Substitutions in a nanobody directed at a bacterial DUF7417 protein

The nanobody covers a mostly helical surface of a bacterial DUF7417 domain-containing protein, where exposed aliphatic side chains lie beside acidic and polar groups and a short loop. All structures and binding effects described here are computed, and none comes from an experiment.

Target sequence: MNQKEIGDLIDSVIDYEMGEMPADKVTPFFQQLIDSGLAWSLQGFYGRHARSLIDSGLCHMDQGRRPNLSGS

Starting nanobody sequence: QVQLQESGGGLEQPGGSLRLSCATSGVLSELAFLGWYRQAPGKQRELVATFLGRDMIFYADFVEGRFTISRDNAKNTVYLQMNGLRPEDTAVYYCHALRVGVGGGERNEYWGQGTQVTVSS

In silico complex, binder last:
Amino acid sequence: MNQKEIGDLIDSVIDYEMGEMPADKVTPFFQQLIDSGLAWSLQGFYGRHARSLIDSGLCHMDQGRRPNLSGS
Amino acid sequence: QVQLQESGGGLEQPGGSLRLSCATSGVLSELAFLGWYRQAPGKQRELVATFLGRDMIFYADFVEGRFTISRDNAKNTVYLQMNGLRPEDTAVYYCHALRVGVGGGERNEYWGQGTQVTVSS
Repeated sequence: MNQKEIGDLIDSVIDYEMGEMPADKVTPFFQQLIDSGLAWSLQGFYGRHARSLIDSGLCHMDQGRRPNLSGS
Repeated sequence: QVQLQESGGGLEQPGGSLRLSCATSGVLSELAFLGWYRQAPGKQRELVATFLGRDMIFYADFVEGRFTISRDNAKNTVYLQMNGLRPEDTAVYYCHALRVGVGGGERNEYWGQGTQVTVSS
């Protein structure tokens, strides 16, 4: 992410925390947190909600192409 | 409520070094973003370097490896080590913090008062 994208993401976190983010922007916002990895670096409730959105199919992880390296 | 106090600014020659400090009154683990912005006269405030949550760090491209952000959780302090200073680094440097997971109606974004860095020939 470049400097502008990071700044915009920080502003989005501020809007979300202040209750100023419109409801239709919340899922795209969490998708940005997932894509940047920030969902897992922030305080734990962000990671838990991001996981919930992934599990419900509203968000996804972009893992790119990788061989499956593990069994269960 | 978090208070931020910068120190370590001053006048340097090109190629010189400064270490900025930002003492926080809060617990660093509660801060989602903790880092440094700068504002030169006539310019918009711009991000220099910041921690992104627990373990991610971002540096602006203009840093070019010259600055290093670090923190000491025991002292609740974040630092910016500035090496290879250039005249274009002249600005007021601000500490910035964002606290997340607070209840509605509480202030969550905090700025220090700034510390002047001047690089002259």

Numbering is sequential along each chain and follows no antibody scheme. Every substitution is in the nanobody. Each candidate is built from and compared with the template, the best design so far, which is initially the starting sequence.

The first candidate has tyrosine in place of Gly53 in CDR2 and valine in place of Asn108 in CDR3. The glycine grazes target Leu38, Ser41 and Leu42, and the asparagine grazes target Ile14, Glu17 and Met18. Predicted binding is weaker. Both new side chains pack against the target, but binder Leu52 and Arg54 lose their hydrogen bonds to target Ser41. A ring at position 53 may crowd the neighboring backbone.

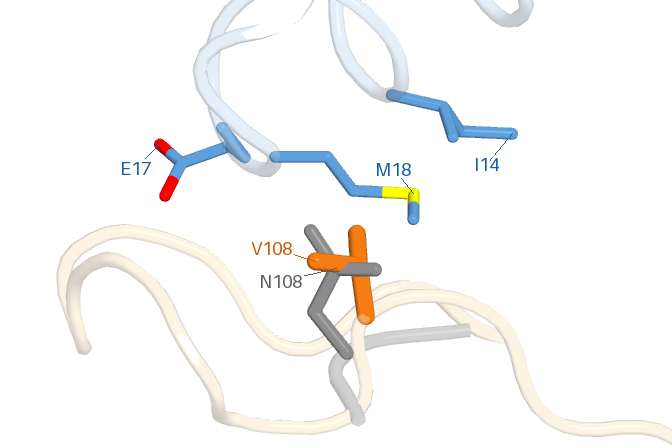
Valine in place of Asn108 near target Ile14, Glu17 and Met18, with the old side chain gray, the new one orange and target residues blue. Dashes in these pictures mark polar contacts in a single prediction; the text follows the consensus of the predictions, so the two can differ.

Glutamine is next placed at both Gly53 and Asp55, the latter a hydrogen-bond partner of target Ser41. This candidate is expected to be a much weaker binder. It has no reliably modelled placement, so contacts cannot explain the result, although extra bulk in this turn is a plausible cause.

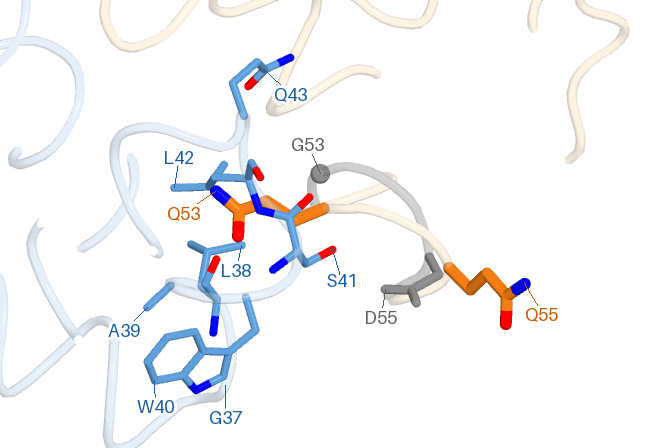
Glutamine in place of Gly53 and Asp55, overlaid on the template's pose beside target residues Gly37 to Gln43.

Another candidate combines tyrosine in place of Phe33, leucine in place of Met56 and tryptophan in place of Glu109. In the template, Phe33 of CDR1 rests on target Ile10, Val13 and Leu38, Met56 on target Leu38 and Ser41, and Glu109 on target Ile14. It is predicted to bind much more weakly. Its position on the target is uncertain, and no single substitution can be blamed.

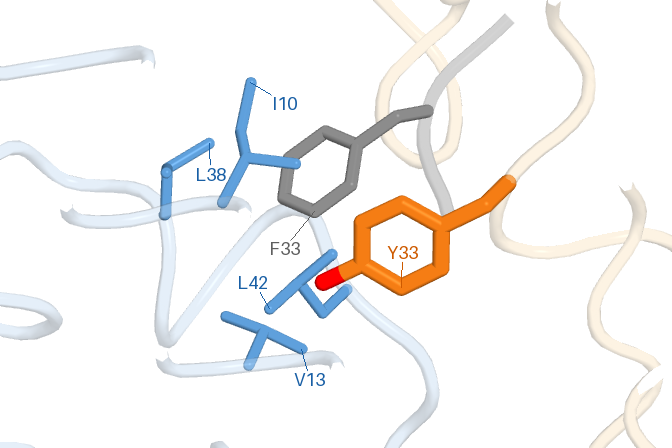
Tyrosine in place of Phe33, with target Ile10, Val13, Leu38 and Leu42.

Serine in place of Arg54, arginine in place of Met56 and tyrosine in place of Val100 are tried together. Arg54 bonds to target Ser41 through its backbone, Met56 lies on target Leu38 and Ser41, and Val100 meets target Glu17, Gln43 and Tyr46. Predicted binding is essentially unchanged. Ser54 keeps the backbone pairing, while Arg56 and Tyr100 bond to the target backbone at Ser36 and Gln43, respectively. These gains may be offset by lost bonds from binder Leu52 and Asp55 to target Ser41.

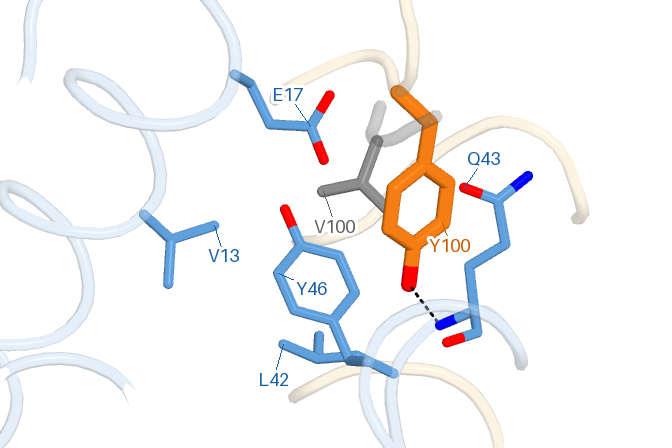
Tyrosine in place of Val100, with target Val13, Glu17, Leu42, Gln43 and Tyr46.

The next candidate has glycine in place of Phe33, glutamate in place of Asp55 and arginine in place of Phe58. The old residues contact, respectively, the target's hydrophobic patch around Ile10, its Ser41, and its Asn2, Gln3 and Ile6. A much weaker binder is expected. Gly33 makes no stable contact, Glu55 only brushes Ser41, and Arg58 retains just Ile6. Removing both rings probably leaves the nonpolar helix face poorly covered.

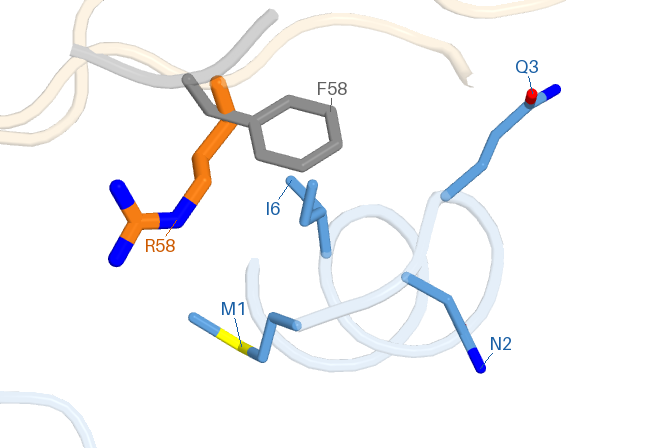
Arginine in place of Phe58, with target Met1, Asn2, Gln3 and Ile6.

Aspartate in place of Glu30, which grazes target Gln43, is paired with arginine in place of Met56, which lies on target Leu38 and Ser41. This candidate is predicted to bind more weakly. Asp30 has no lasting contact, and Arg56 bonds to the backbone of target Ser36 but gives up the methionine's packing. Several CDR2 bonds to target Ser41 also disappear, which may outweigh the new one.

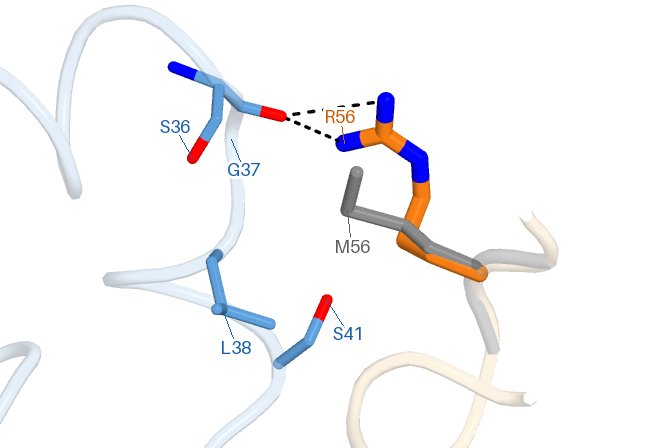
Arginine in place of Met56, with target Ser36, Gly37, Leu38 and Ser41.

Phenylalanine in place of Leu31 comes with aspartate in place of Arg54. The leucine lightly touches target Gln43, and the arginine's backbone bonds to target Ser41. Predicted binding stays about the same. Phe31 makes no steady contact, and new framework contacts with target Gln3 accompany some lost bonds to Ser41. Asp54 preserves the backbone pairing despite the reversed charge, suggesting that the main chain matters most here.

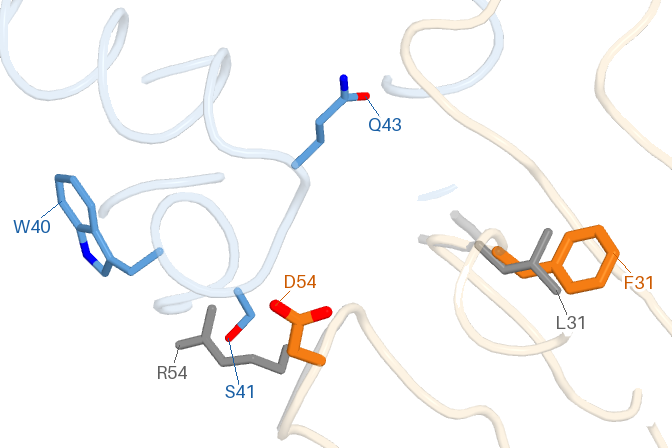
Aspartate in place of Arg54 and phenylalanine in place of Leu31, with target Trp40, Ser41 and Gln43.

A further candidate has proline in place of Ser29, whose backbone bonds to target Gln43, and tyrosine in place of Phe33, which rests on target Ile10, Val13 and Leu38. Predicted binding is much weaker. Pro29 loses the contact, as might follow from proline's lack of an amide hydrogen, and binder Asp55 loses its backbone bond to target Ser41. Tyr33 keeps the same partners, but its hydroxyl may suit these nonpolar surroundings poorly. Either substitution could be responsible.

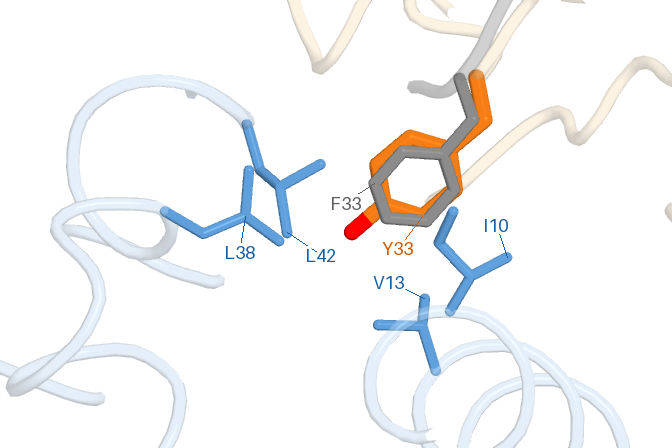
Tyrosine in place of Phe33, with target Ile10, Val13, Leu38 and Leu42.

Leucine in place of Phe33, isoleucine in place of Leu52 and arginine in place of Met56 are then combined. Phe33 covers target Ile10, Val13 and Leu38, Leu52 touches target Ile6 and bonds to Ser41, and Met56 lies on target Leu38 and Ser41. The candidate is predicted to bind more tightly and becomes the template. Leu33 now packs against target Ile10 and Ile14, and Ile52 against target Ile10, Leu38 and Leu42. Arg56 bonds to the backbone of target Ser36 while staying on Leu38, and the backbone of binder Leu31 gains a bond to target Gln43. Some bonds to target Ser41 and Gln3 are lost. Since earlier candidates with Arg56 gain nothing overall, a better aliphatic fit at 33 and 52 is a likely contributor.

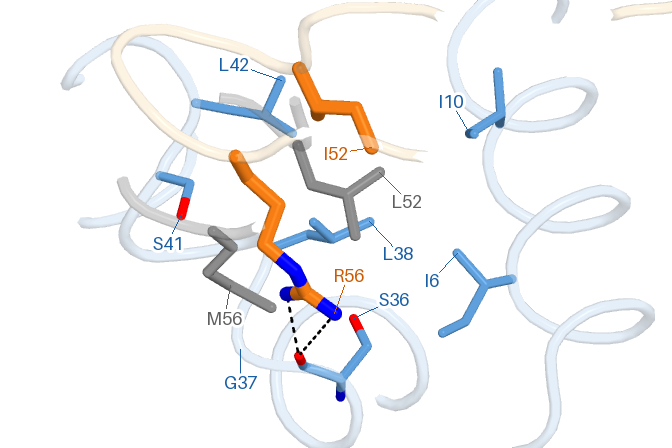
Isoleucine in place of Leu52 and arginine in place of Met56, with target Ile6, Ile10, Ser36, Leu38, Ser41 and Leu42.

On this template, leucine is put in place of Tyr59 and serine in place of Asn108. The backbone of Tyr59 bonds to target Gln3, and Asn108 now bonds to the backbone of target Glu17. This candidate is expected to be a stronger binder, and both substitutions are carried forward. Both bonds persist, and Ser108 also packs against Glu17. A smaller polar residue may sit closer to the helix, but so modest a change in contacts explains little.

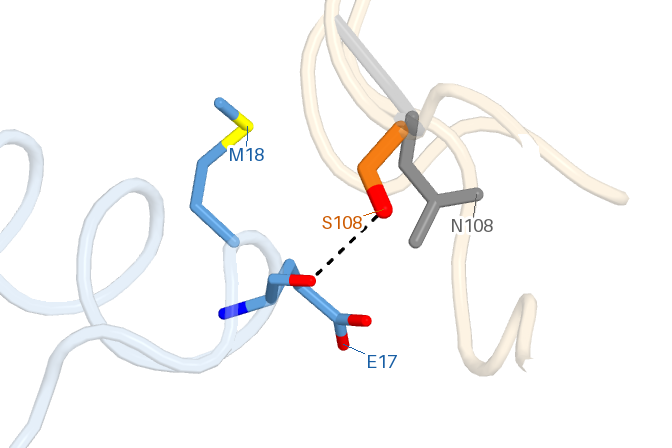
Serine in place of Asn108, with target Glu17 and Met18.

The next candidate has leucine in place of Ile52, glutamate in place of Gly53 and proline in place of Arg56. Ile52 spans target Ile10, Leu38 and Leu42, Gly53 skims target Ser41 to Gln43, and Arg56 engages target Ser36 and Leu38. It is predicted to bind much more weakly. Leu52 misses Ile10, Glu53 presses on Leu42, Pro56 has no stable partner, and the CDR1 bonds to target Gln43 vanish. A charge against leucine and a stiffened CDR2 could each disturb the fit.

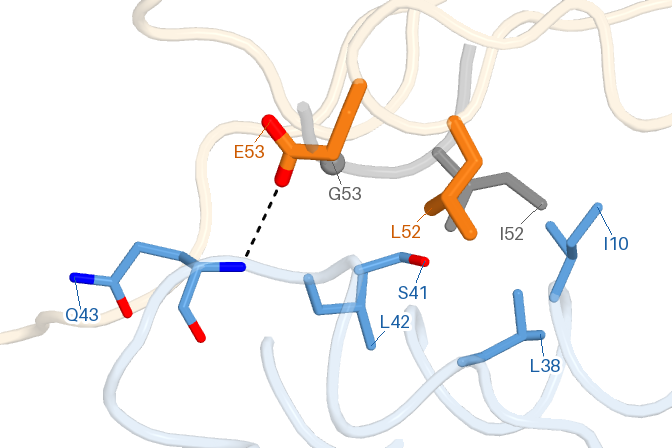
Leucine in place of Ile52 and glutamate in place of Gly53, with target Ile10, Leu38, Ser41, Leu42 and Gln43.

Serine in place of Arg54 is now joined by histidine in place of Val100. Arg54 bonds to the target backbone at Trp40 and Ser41, while Val100 packs only against target Gln43. Predicted binding is stronger, and this candidate becomes the template. Ser54 keeps just the Ser41 pairing. His100 hydrogen-bonds to target Glu17 and packs against Glu17, Gln43, Phe45 and Tyr46. It is the likelier source of the gain, because a polar ring can serve both an acid and aromatic neighbors.

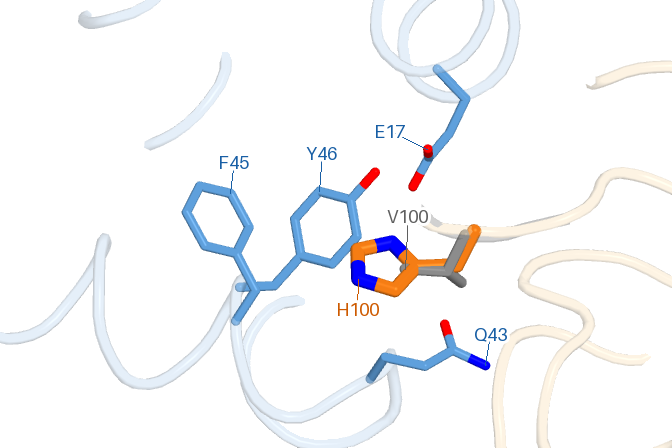
Histidine in place of Val100, with target Glu17, Gln43, Phe45 and Tyr46.

Aspartate in place of Ser54, whose backbone pairs with target Ser41, is combined with methionine in place of Arg56, which engages target Ser36 and Leu38. A weaker binder is expected. Met56 packs on Leu38 and Ser41 without the Ser36 bond, Asp54 scarcely reaches Ser41, and binder Asp55 loses its bond there. Since aspartate at 54 is tolerated alongside Met56 earlier, the loosening of CDR2 probably depends on the surrounding sequence.

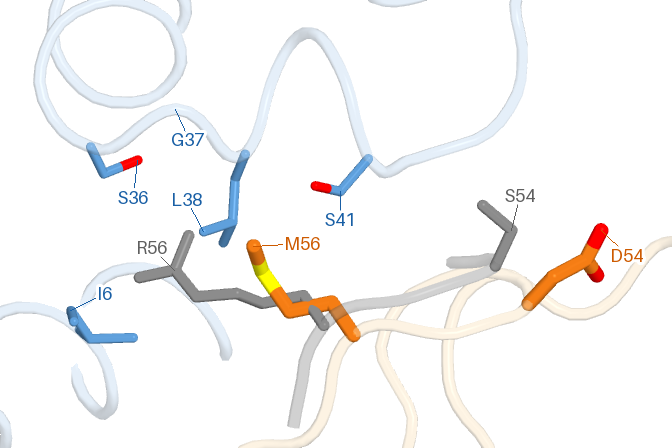
Methionine in place of Arg56 and aspartate in place of Ser54, with target Ile6, Ser36, Gly37, Leu38 and Ser41.

Another candidate has methionine in place of Leu31, glutamate in place of Ser54 and serine in place of Leu98. The backbones of Leu31 and Ser54 bond to target Gln43 and Ser41, respectively, and Leu98 covers target Val13, Ile14 and Glu17. Predicted binding is much weaker. The nanobody shifts, Met31 and Glu54 lose steady contact, and Ser98 only brushes Glu17. Bonds from neighboring CDR1 and CDR2 residues also break. Losing a hydrophobic anchor at 98 may drive the movement, though that substitution is not tested alone.

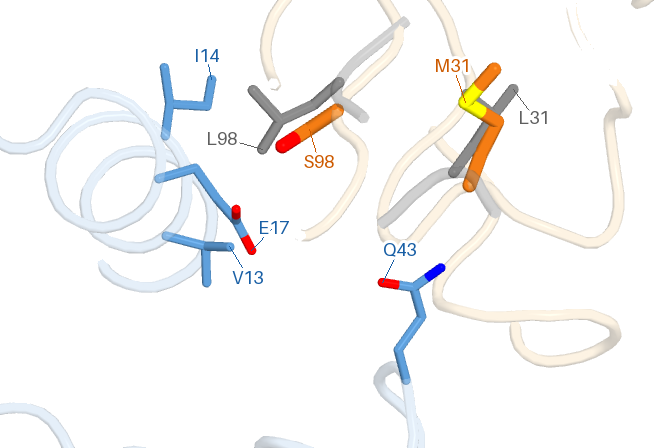
Serine in place of Leu98 and methionine in place of Leu31, with target Val13, Ile14, Glu17 and Gln43.

Lysine in place of Ala32, phenylalanine in place of Ile52 and glycine in place of Ser108 are tried together. Ala32 grazes target Glu17, Leu42 and Gln43, Ile52 sits among target Ile10, Leu38 and Leu42, and Ser108 contacts target Glu17 and Met18. The candidate is predicted to bind much more weakly. No dependable arrangement of the complex emerges, so overcrowding at 32 or 52 is only a conjecture.

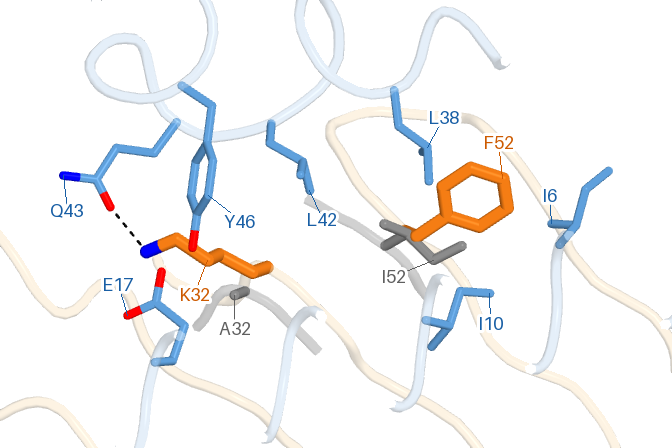
Phenylalanine in place of Ile52 and lysine in place of Ala32, with target Ile10, Glu17, Leu38, Leu42 and Gln43.

Aspartate in place of Leu33, which packs on target Ile10 and Ile14, is paired with threonine in place of Ser108, which lies against target Glu17 and Met18. This is expected to be a much weaker binder. Its placement is unresolved, but burying a carboxylate against isoleucines would be costly and seems the likelier cause.

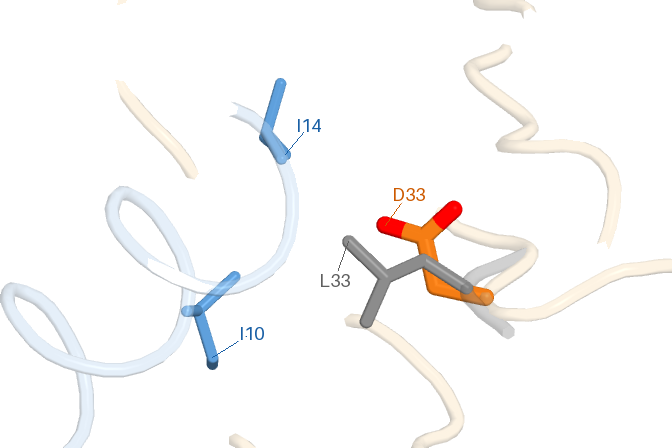
Aspartate in place of Leu33, overlaid on the template's pose beside target Ile10 and Ile14.

Tyrosine in place of Glu30 is combined with valine in place of His100. Glu30 grazes target Gln43, whereas His100 bonds to target Glu17 and packs on Gln43, Phe45 and Tyr46. Predicted binding is weaker. Tyr30 remains marginal, and Val100 keeps only Gln43, supporting the inference that the histidine's contacts matter.

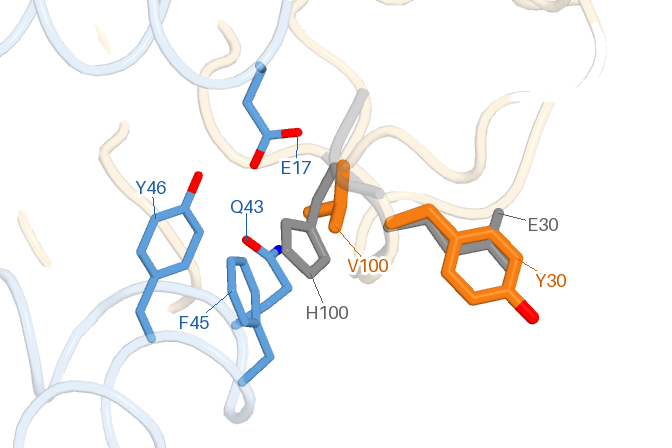
Valine in place of His100 and tyrosine in place of Glu30, with target Glu17, Gln43, Phe45 and Tyr46.

The best design is therefore the current template, carrying Leu33, Ile52, Ser54, Arg56, Leu59, His100 and Ser108. It is predicted to bind much more tightly than the starting nanobody, and its interface is modelled with confidence.

Final nanobody sequence: QVQLQESGGGLEQPGGSLRLSCATSGVLSELALLGWYRQAPGKQRELVATFIGSDRIFLADFVEGRFTISRDNAKNTVYLQMNGLRPEDTAVYYCHALRHGVGGGERSEYWGQGTQVTVSS

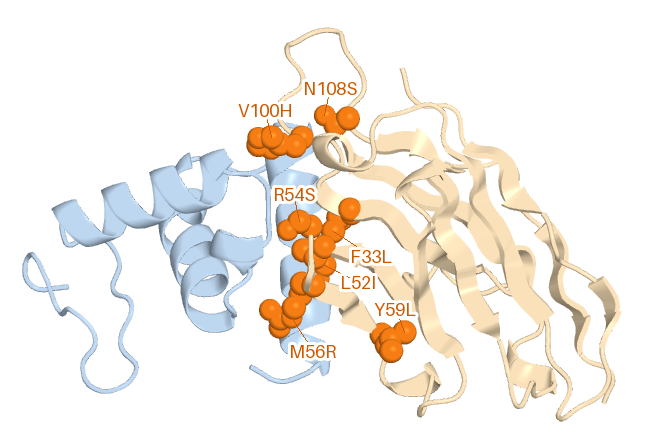
The final complex, with the target pale blue, the nanobody pale orange and side chains that differ from the start as orange spheres.

The predictions favor nonpolar cover for target Ile6, Ile10, Val13, Ile14, Leu38 and Leu42, supplied by aliphatic binder residues at 33, 52 and 98 and by Phe58. Around this core they favor histidine at 100 between target Glu17 and the aromatic Phe45 and Tyr46, serine at 108 beside target Glu17, and, in this setting, arginine at 56 reaching target Ser36. Binder backbone bonds complete the site, from 29 and 31 to target Gln43, from 54 to Ser41, from 59 to Gln3 and from 101 to Glu17. Although these substitutions are only tested in combination, the predictions argue against replacing Gly53, lengthening Asp55, placing proline at 29 or 56, putting tyrosine, glycine or a charge at 33, and trading Leu98 for a small polar residue.